# Shaping a minibinder for GemA

The target is the regulatory protein GemA from Chloroflexota.

Target sequence: MQNTPIQKEIAEQDYQAGFTRVMWFAKQARRRGWKLSDRQLVHEIIQRERAARIREKSSLPMIGAEVRSAAWNHGQADALRTLLRAQRENTKKGL

Starting binder: MTEIEKLYIRLMRYFKDKMAMYSELAKTTKDEEKKFKYGFKMDNAASDFVAAFKMFKKAVKKR

Predicted complex (target, then binder):
């Protein structure tokens, strides 16, 4: 199935929205003193990638109540990977 | 009301209920890692609710 220029633009917007939302939430969580564990980040990356695969396979606008697009979920997964990478790098420096 | 509009209303209710559940879990847990977990799930449900609402509005517009 081929993507039109408008479909590609929407996908890019969705990706950026998903990414930005995770970065914003992480900032709020840190301000509140909520702990961000590697285990939780890995779990959420897996869940976001699973959601993206479900949406990529669907001809319907939603499957299993998964309403957000595959691109949105990829953006979230990439933001979570960015947070995980930064956290692990900080831990190495603190040693 | 069309069937697709009814579907989006059911999804909005589902996501609203999830938001309430995870909000309460985040408030009551003593574990700061679980606060992050439940807070993130609450935030995702909020994003899903907004997405379902936008789809509902589109469906109404297409009548």
């Amino acid at each position: 199935m081929q993507n039109t220029p408008i479909q590609k633009e929407i996908a890019e917007q969705d990706y950026q929205a998903g990414f930005t939302r995770v970065m914003w939430f992480a900032k709020q969580a840190r301000r509140r003193g909520w702990k961000l564990s590697d285990r939780q980040l890995v779990h959420e990356i897996i869940q976001r990638e699973r959601a993206a695969r479900i949406r990529e396979k669907s001809s319907l606008p939603m499957i299993g109540a998964e309403v957000r697009s595959a691109a949105w979920n990829h953006g979230q997964a990439d933001a979570l990977r960015t947070l995980l990478r930064a956290q692990r790098e900080n831990t190495k420096k603190g040693l | 009301m069309t069937e697709i509009e009814k579907l989006y209303i059911r999804l909005m209710r589902y996501f609203k209920d999830k938001m309430a559940m995870y909000s309460e879990l985040a408030k009551t847990t003593k574990d700061e890692e679980k606060k992050f977990k439940y807070g993130f799930k609450m935030d995702n449900a909020a994003s899903d609710f907004v997405a379902a609402f936008k789809m509902f509005k589109k469906a109404v517009k297409k009548r």

Every structure and outcome here comes from prediction, not from measurement.

## Step 1

In the binder's second helix, we change E to K at position 32, which contacts target K35, and S to A at position 47, which rests on target W72. Taken together, the mutations appear to favor binding, and the variant becomes the template, the design we build on. K32 now lies against target W34, while A47 meets target R21 and W72, a site that may suit a small nonpolar group.

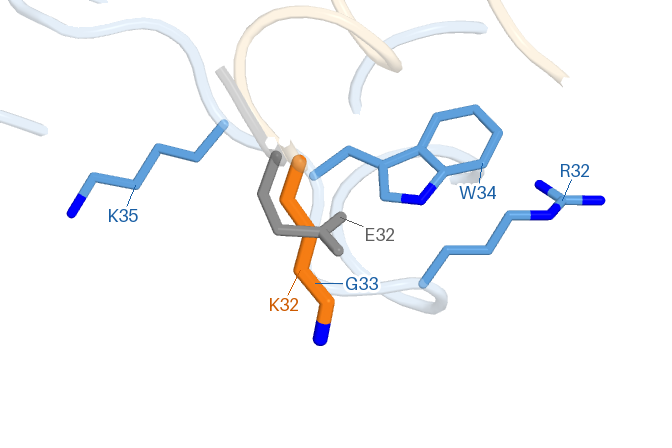
E to K at position 32 near target W34 and K35, with the old side chain gray, the new orange and the target blue. Throughout, dashed lines are the polar contacts of just the one model drawn; the text counts only contacts that most of the models share.

## Step 2

We change L to Y at position 11, where helix 1 meets target P61, M62 and I63, and F to L at position 36, nestled among target F25, A29, W34, K35 and L36. It would seem that affinity falls sharply, so the template stays. The variant cannot be placed reliably, and lost aromatic packing is only a guess.

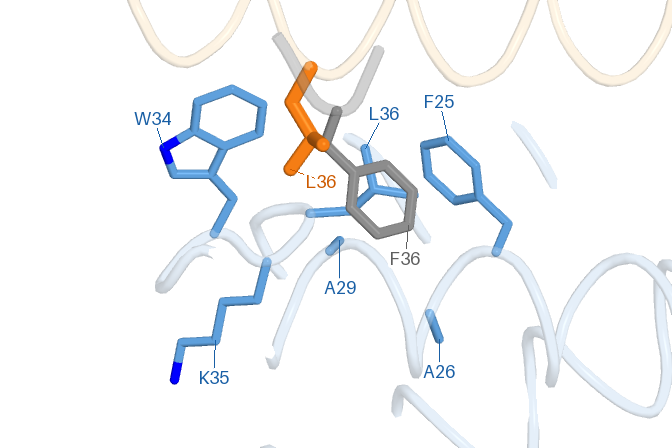
F to L at position 36, near target F25, A29 and W34.

## Step 3

The mutations are G to A at position 39, which grazes target F25, and A to H at position 47, against target R21 and W72. Carrying both, the binder is probably much weaker, and neither is kept. A39 reaches target F25 and W34, and H47 retains alanine's partners, but binder E33 and F36 lose contacts. The bulkier histidine may shift the helix.

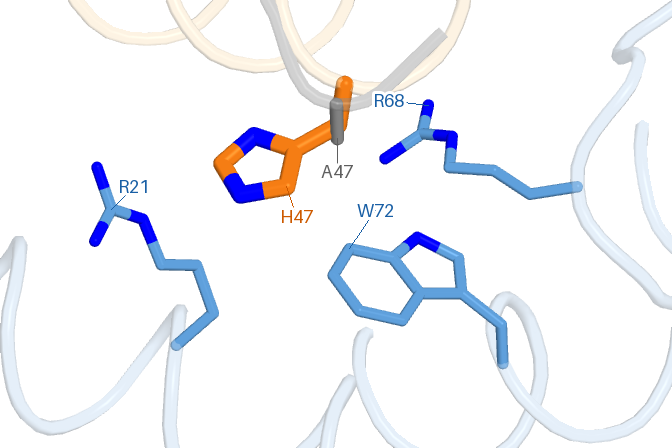
A to H at position 47, near target R21, R68 and W72.

## Step 4

We try K to W at position 35, which leans on target W34, and A to E at position 47, beside target R21 and W72. This variant is predicted to be far weaker than the template and is dropped. Its placement is uncertain, though glutamate may be too large here despite the nearby arginines.

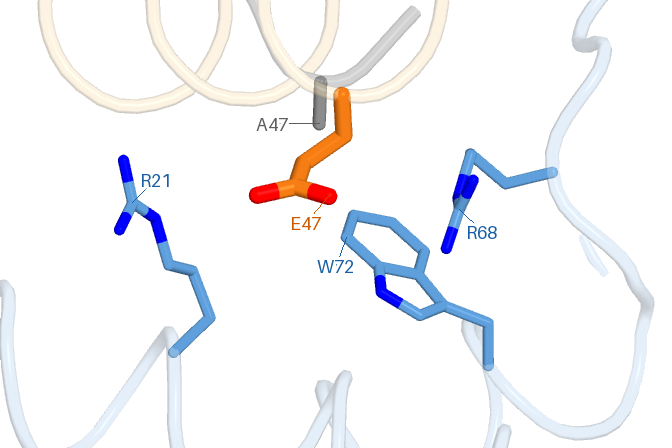
A to E at position 47, near target R21, R68 and W72.

## Step 5

Next come A to Q at position 46, just within reach of target R21, and A to E at position 51, on target V67 and R68. Relative to the template, which stays, the pair gives an equivalent binder in prediction. Q46 hydrogen-bonds to target R21, and E51 forms a salt bridge with target R68. These bonds may only repay the cost of shedding water.

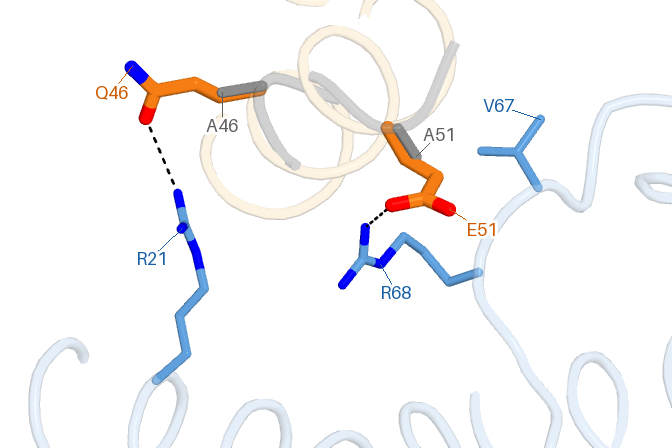
A to E at position 51 and A to Q at position 46, near target R21, V67 and R68.

## Step 6

We change K to M at position 35, against target W34, and F to W at position 40, against target V22, F25 and L80. Together they appear to disfavor binding strongly and are discarded. M35 keeps its partner. W40 hydrogen-bonds to target E44 but leaves L80, and binder K41 loses its salt bridge to that glutamate. The larger ring may fit this hydrophobic patch poorly.

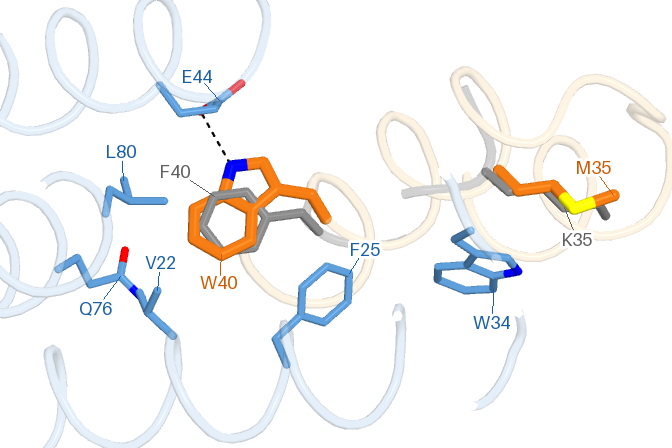
F to W at position 40 and K to M at position 35, near target F25, W34, E44 and L80.

## Step 7

The mutations are K to R at position 41, paired with target E44, and D to N at position 48, which touches target V67 close to the negative E66. Predicted affinity rises, and this becomes the template. R41 keeps the salt bridge and adds a hydrogen bond to target H43. N48 hydrogen-bonds to target E66 and the backbone of V67 and R68, so the neutral amide plausibly turns repulsion into attraction.

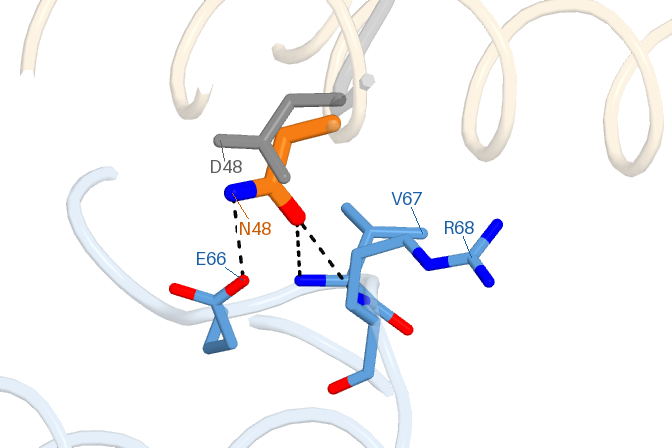
D to N at position 48, near target E66, V67 and R68.

## Step 8

We try A to E at position 20, in helix 1 without a stable target contact, and N to Q at position 44, hydrogen-bonded to target Q76. The binder is probably no different in strength, so the template stands. E20 stays unengaged, while Q44 keeps the bond and adds target R48 and W72. Binder E33 loses its hydrogen bonds to target S37, perhaps offsetting this.

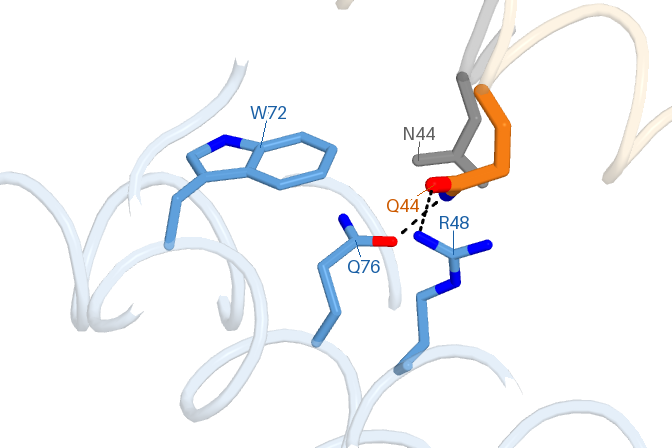
N to Q at position 44, near target R48, W72 and Q76.

## Step 9

We revert R to K at position 41, which engages target H43 and E44, and change K to A at position 62, off the interface. The variant is modelled as neither stronger nor weaker and is not adopted. K41 keeps only the salt bridge. The bond to target H43 thus seems dispensable, pointing to binder N48 as the main gain of step 7.

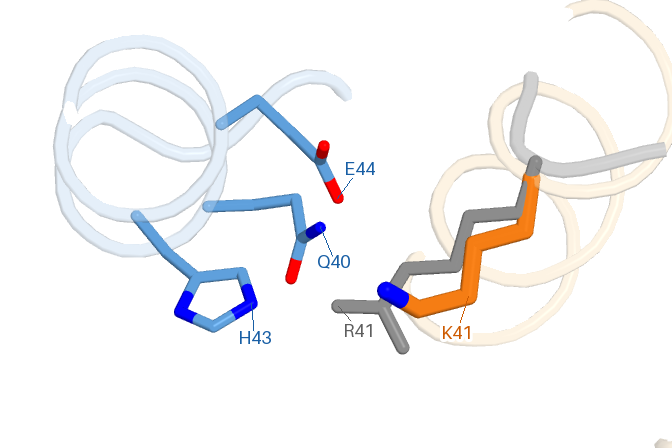
R to K at position 41, near target Q40, H43 and E44.

## Step 10

This step combines R to L at position 10, which brushes target I63; F to N at position 36, on the target patch around F25; and K to T at position 37, which skims target L36, Q40 and E44. They make a far poorer predicted binder, and we keep the template. L10 has no lasting contact, and T37 hydrogen-bonds to target Q40. N36 bonds to the target's K35 backbone but loses F25 and A29, probably a poor trade for hydrophobic burial.

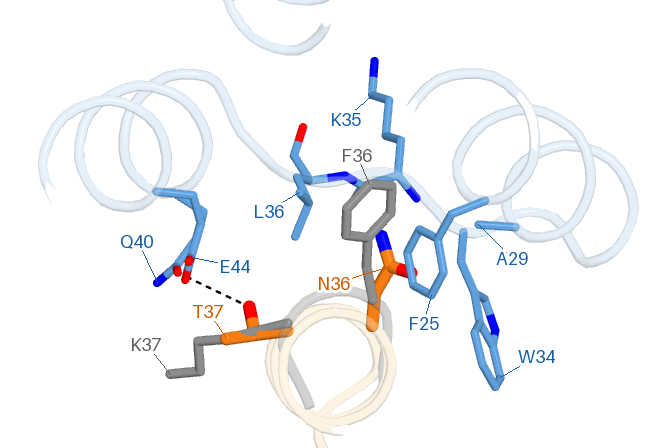
F to N at position 36 and K to T at position 37, near target F25, A29, K35 and Q40.

## Step 11

We change L to M at position 7, on target L60; K to F at position 32, on target W34; and F to I at position 36, on the patch around target F25. As a group, they appear to disfavor binding heavily and are dropped. M7 moves to target P61 and M62, while F32 and I36 keep the old partners. The contacts do not explain the loss, though branched isoleucine may fit worse than a flat ring.

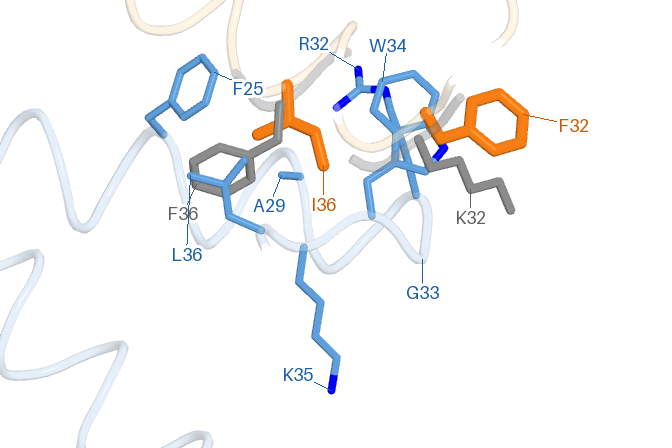
F to I at position 36 and K to F at position 32, near target F25, A29 and W34.

## Step 12

The mutations are K to Q at position 37, loosely near target L36, Q40 and E44, and D to S at position 43, salt-bridged to target R21. They would seem to leave affinity where it was, and the template stays. Q37 remains peripheral, and S43 hydrogen-bonds to the same arginine, which may compensate for the lost charge pair.

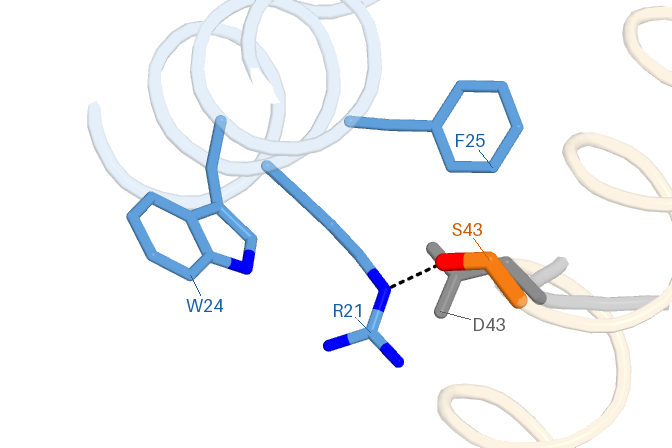
D to S at position 43, near target R21, W24 and F25.

## Step 13

We combine F to N at position 36, R to K at position 41 and D to W at position 43. The old residues engage the target's F25 patch, H43 and E44, and R21, respectively. Carrying all three, the binder is probably far weaker, and it is set aside. No dependable complex emerges, but step 9 suggests that the losses at positions 36 and 43 are the likelier causes.

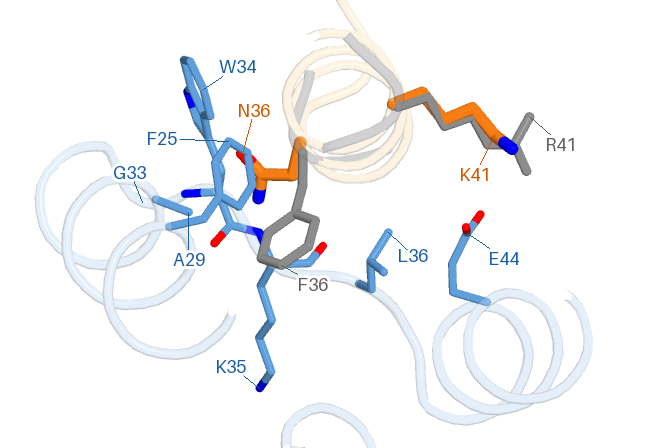
F to N at position 36 and R to K at position 41, laid onto the earlier design's pose near target F25, W34 and E44.

## Step 14

We try K to M at position 16, N to Q at position 44 and V to E at position 50. Of the old residues, only N44 has a steady partner, target Q76. The variant is predicted to be the stronger binder and becomes the template. M16 stays unengaged, Q44 trades its bond for packing against target R48, and E50 forms salt bridges with target R21 and R68. Since Q44 brings no evident gain in step 8, those bridges are the likeliest reason, though no variant isolates them.

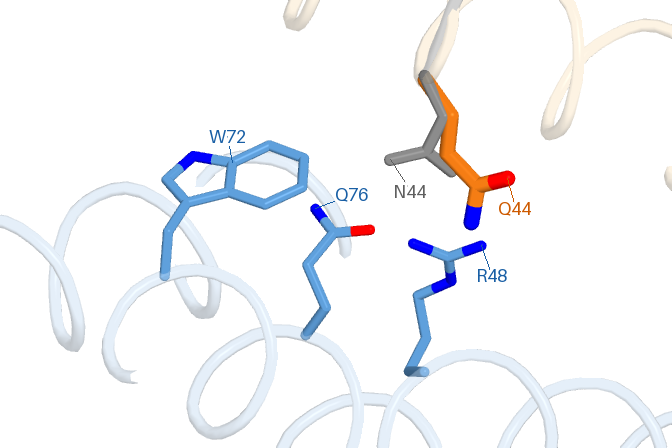
N to Q at position 44, near target R48, W72 and Q76.

## Step 15

Next come L to F at position 7, now on target M62, and G to Y at position 39, which hardly reaches target F25. Relative to the template, which we retain, expected binding is equivalent. F7 shifts to target P61, and Y39 lies against target F25 and W34. Both sites seem to accept bulk without net benefit, which casts more suspicion on binder H47 in step 3.

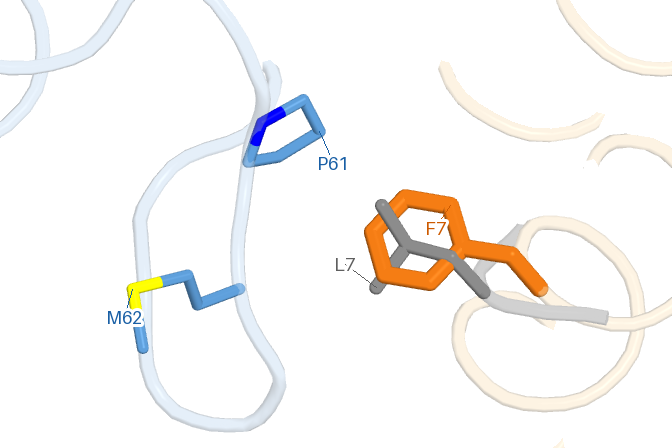
L to F at position 7, near target P61 and M62.

## Step 16

We change L to K at position 7, on target M62; E to W at position 33, which touches target L36 and hydrogen-bonds to S37; and D to W at position 43, paired with target R21. Together they appear to disfavor binding greatly and are rejected. K7 keeps its partner, W33 meets target K35 and S37, and W43 meets target R21, W24 and F25. The new packing probably cannot replace the lost hydrogen bonds and salt bridge.

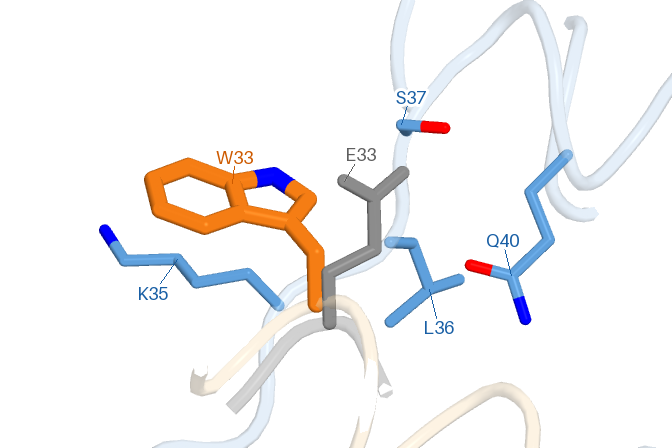
E to W at position 33, near target K35, L36 and S37.

## Step 17

The mutations are Y to V at position 8, against target P61, and K to Y at position 35, against target W34. It would seem that they leave affinity much lower, so the template stands. Neither new residue holds a steady contact. Valine may be too short, and tyrosine too rigid to follow lysine's path.

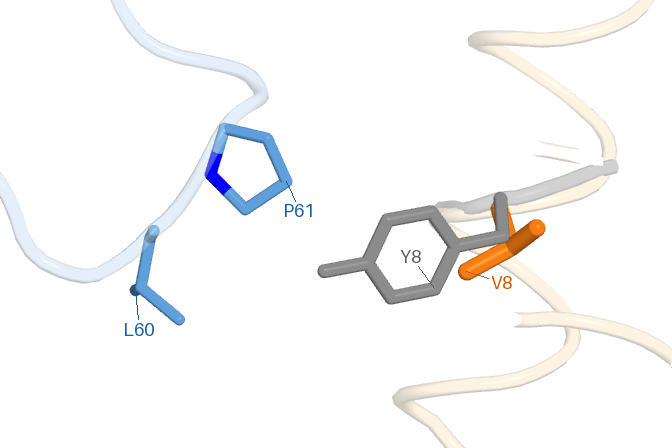
Y to V at position 8, near target L60 and P61.

## What GemA wants from a binder

The best design comes from step 14 and also carries the mutations of steps 1 and 7. It is predicted to bind far better than the starting binder, through a confidently modelled interface.

Final binder: MTEIEKLYIRLMRYFMDKMAMYSELAKTTKDKEKKFKYGFRMDQAAANFEAAFKMFKKAVKKR

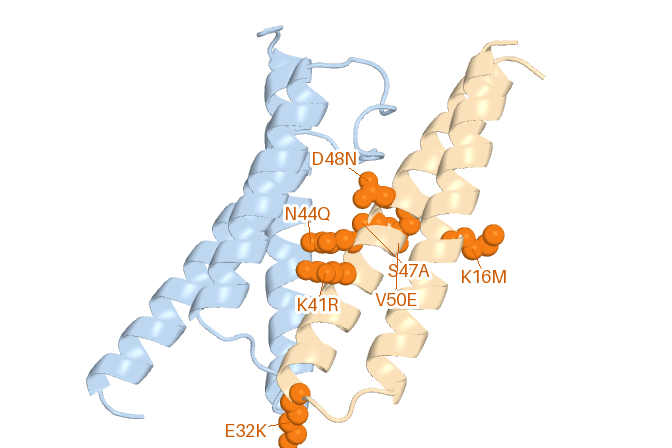
The final complex, with the target pale blue, the binder pale orange and side chains that differ from the start as orange spheres.

The predictions favor phenylalanines at binder positions 36 and 40, covering the hydrophobic surface around target F25. Beside them, lysines at positions 32 and 35 lie against target W34, and glutamate at position 33 hydrogen-bonds to target S37. Helix 1 sets nonpolar and aromatic side chains, including Y8 and L11, against the target loop from L60 to V67.

Farther along helix 2, they favor a positive charge at position 41 for target E44, a small polar partner for target R21 at position 43, alanine at 47, a neutral amide at 48, and glutamate at 50 between target R21 and R68.

They argue against an acid facing target E66, replacing binder K35, F36 or F40, enlarging position 47, and tryptophan at position 33 or 43. Because the mutations come in groups, each of these preferences remains an inference.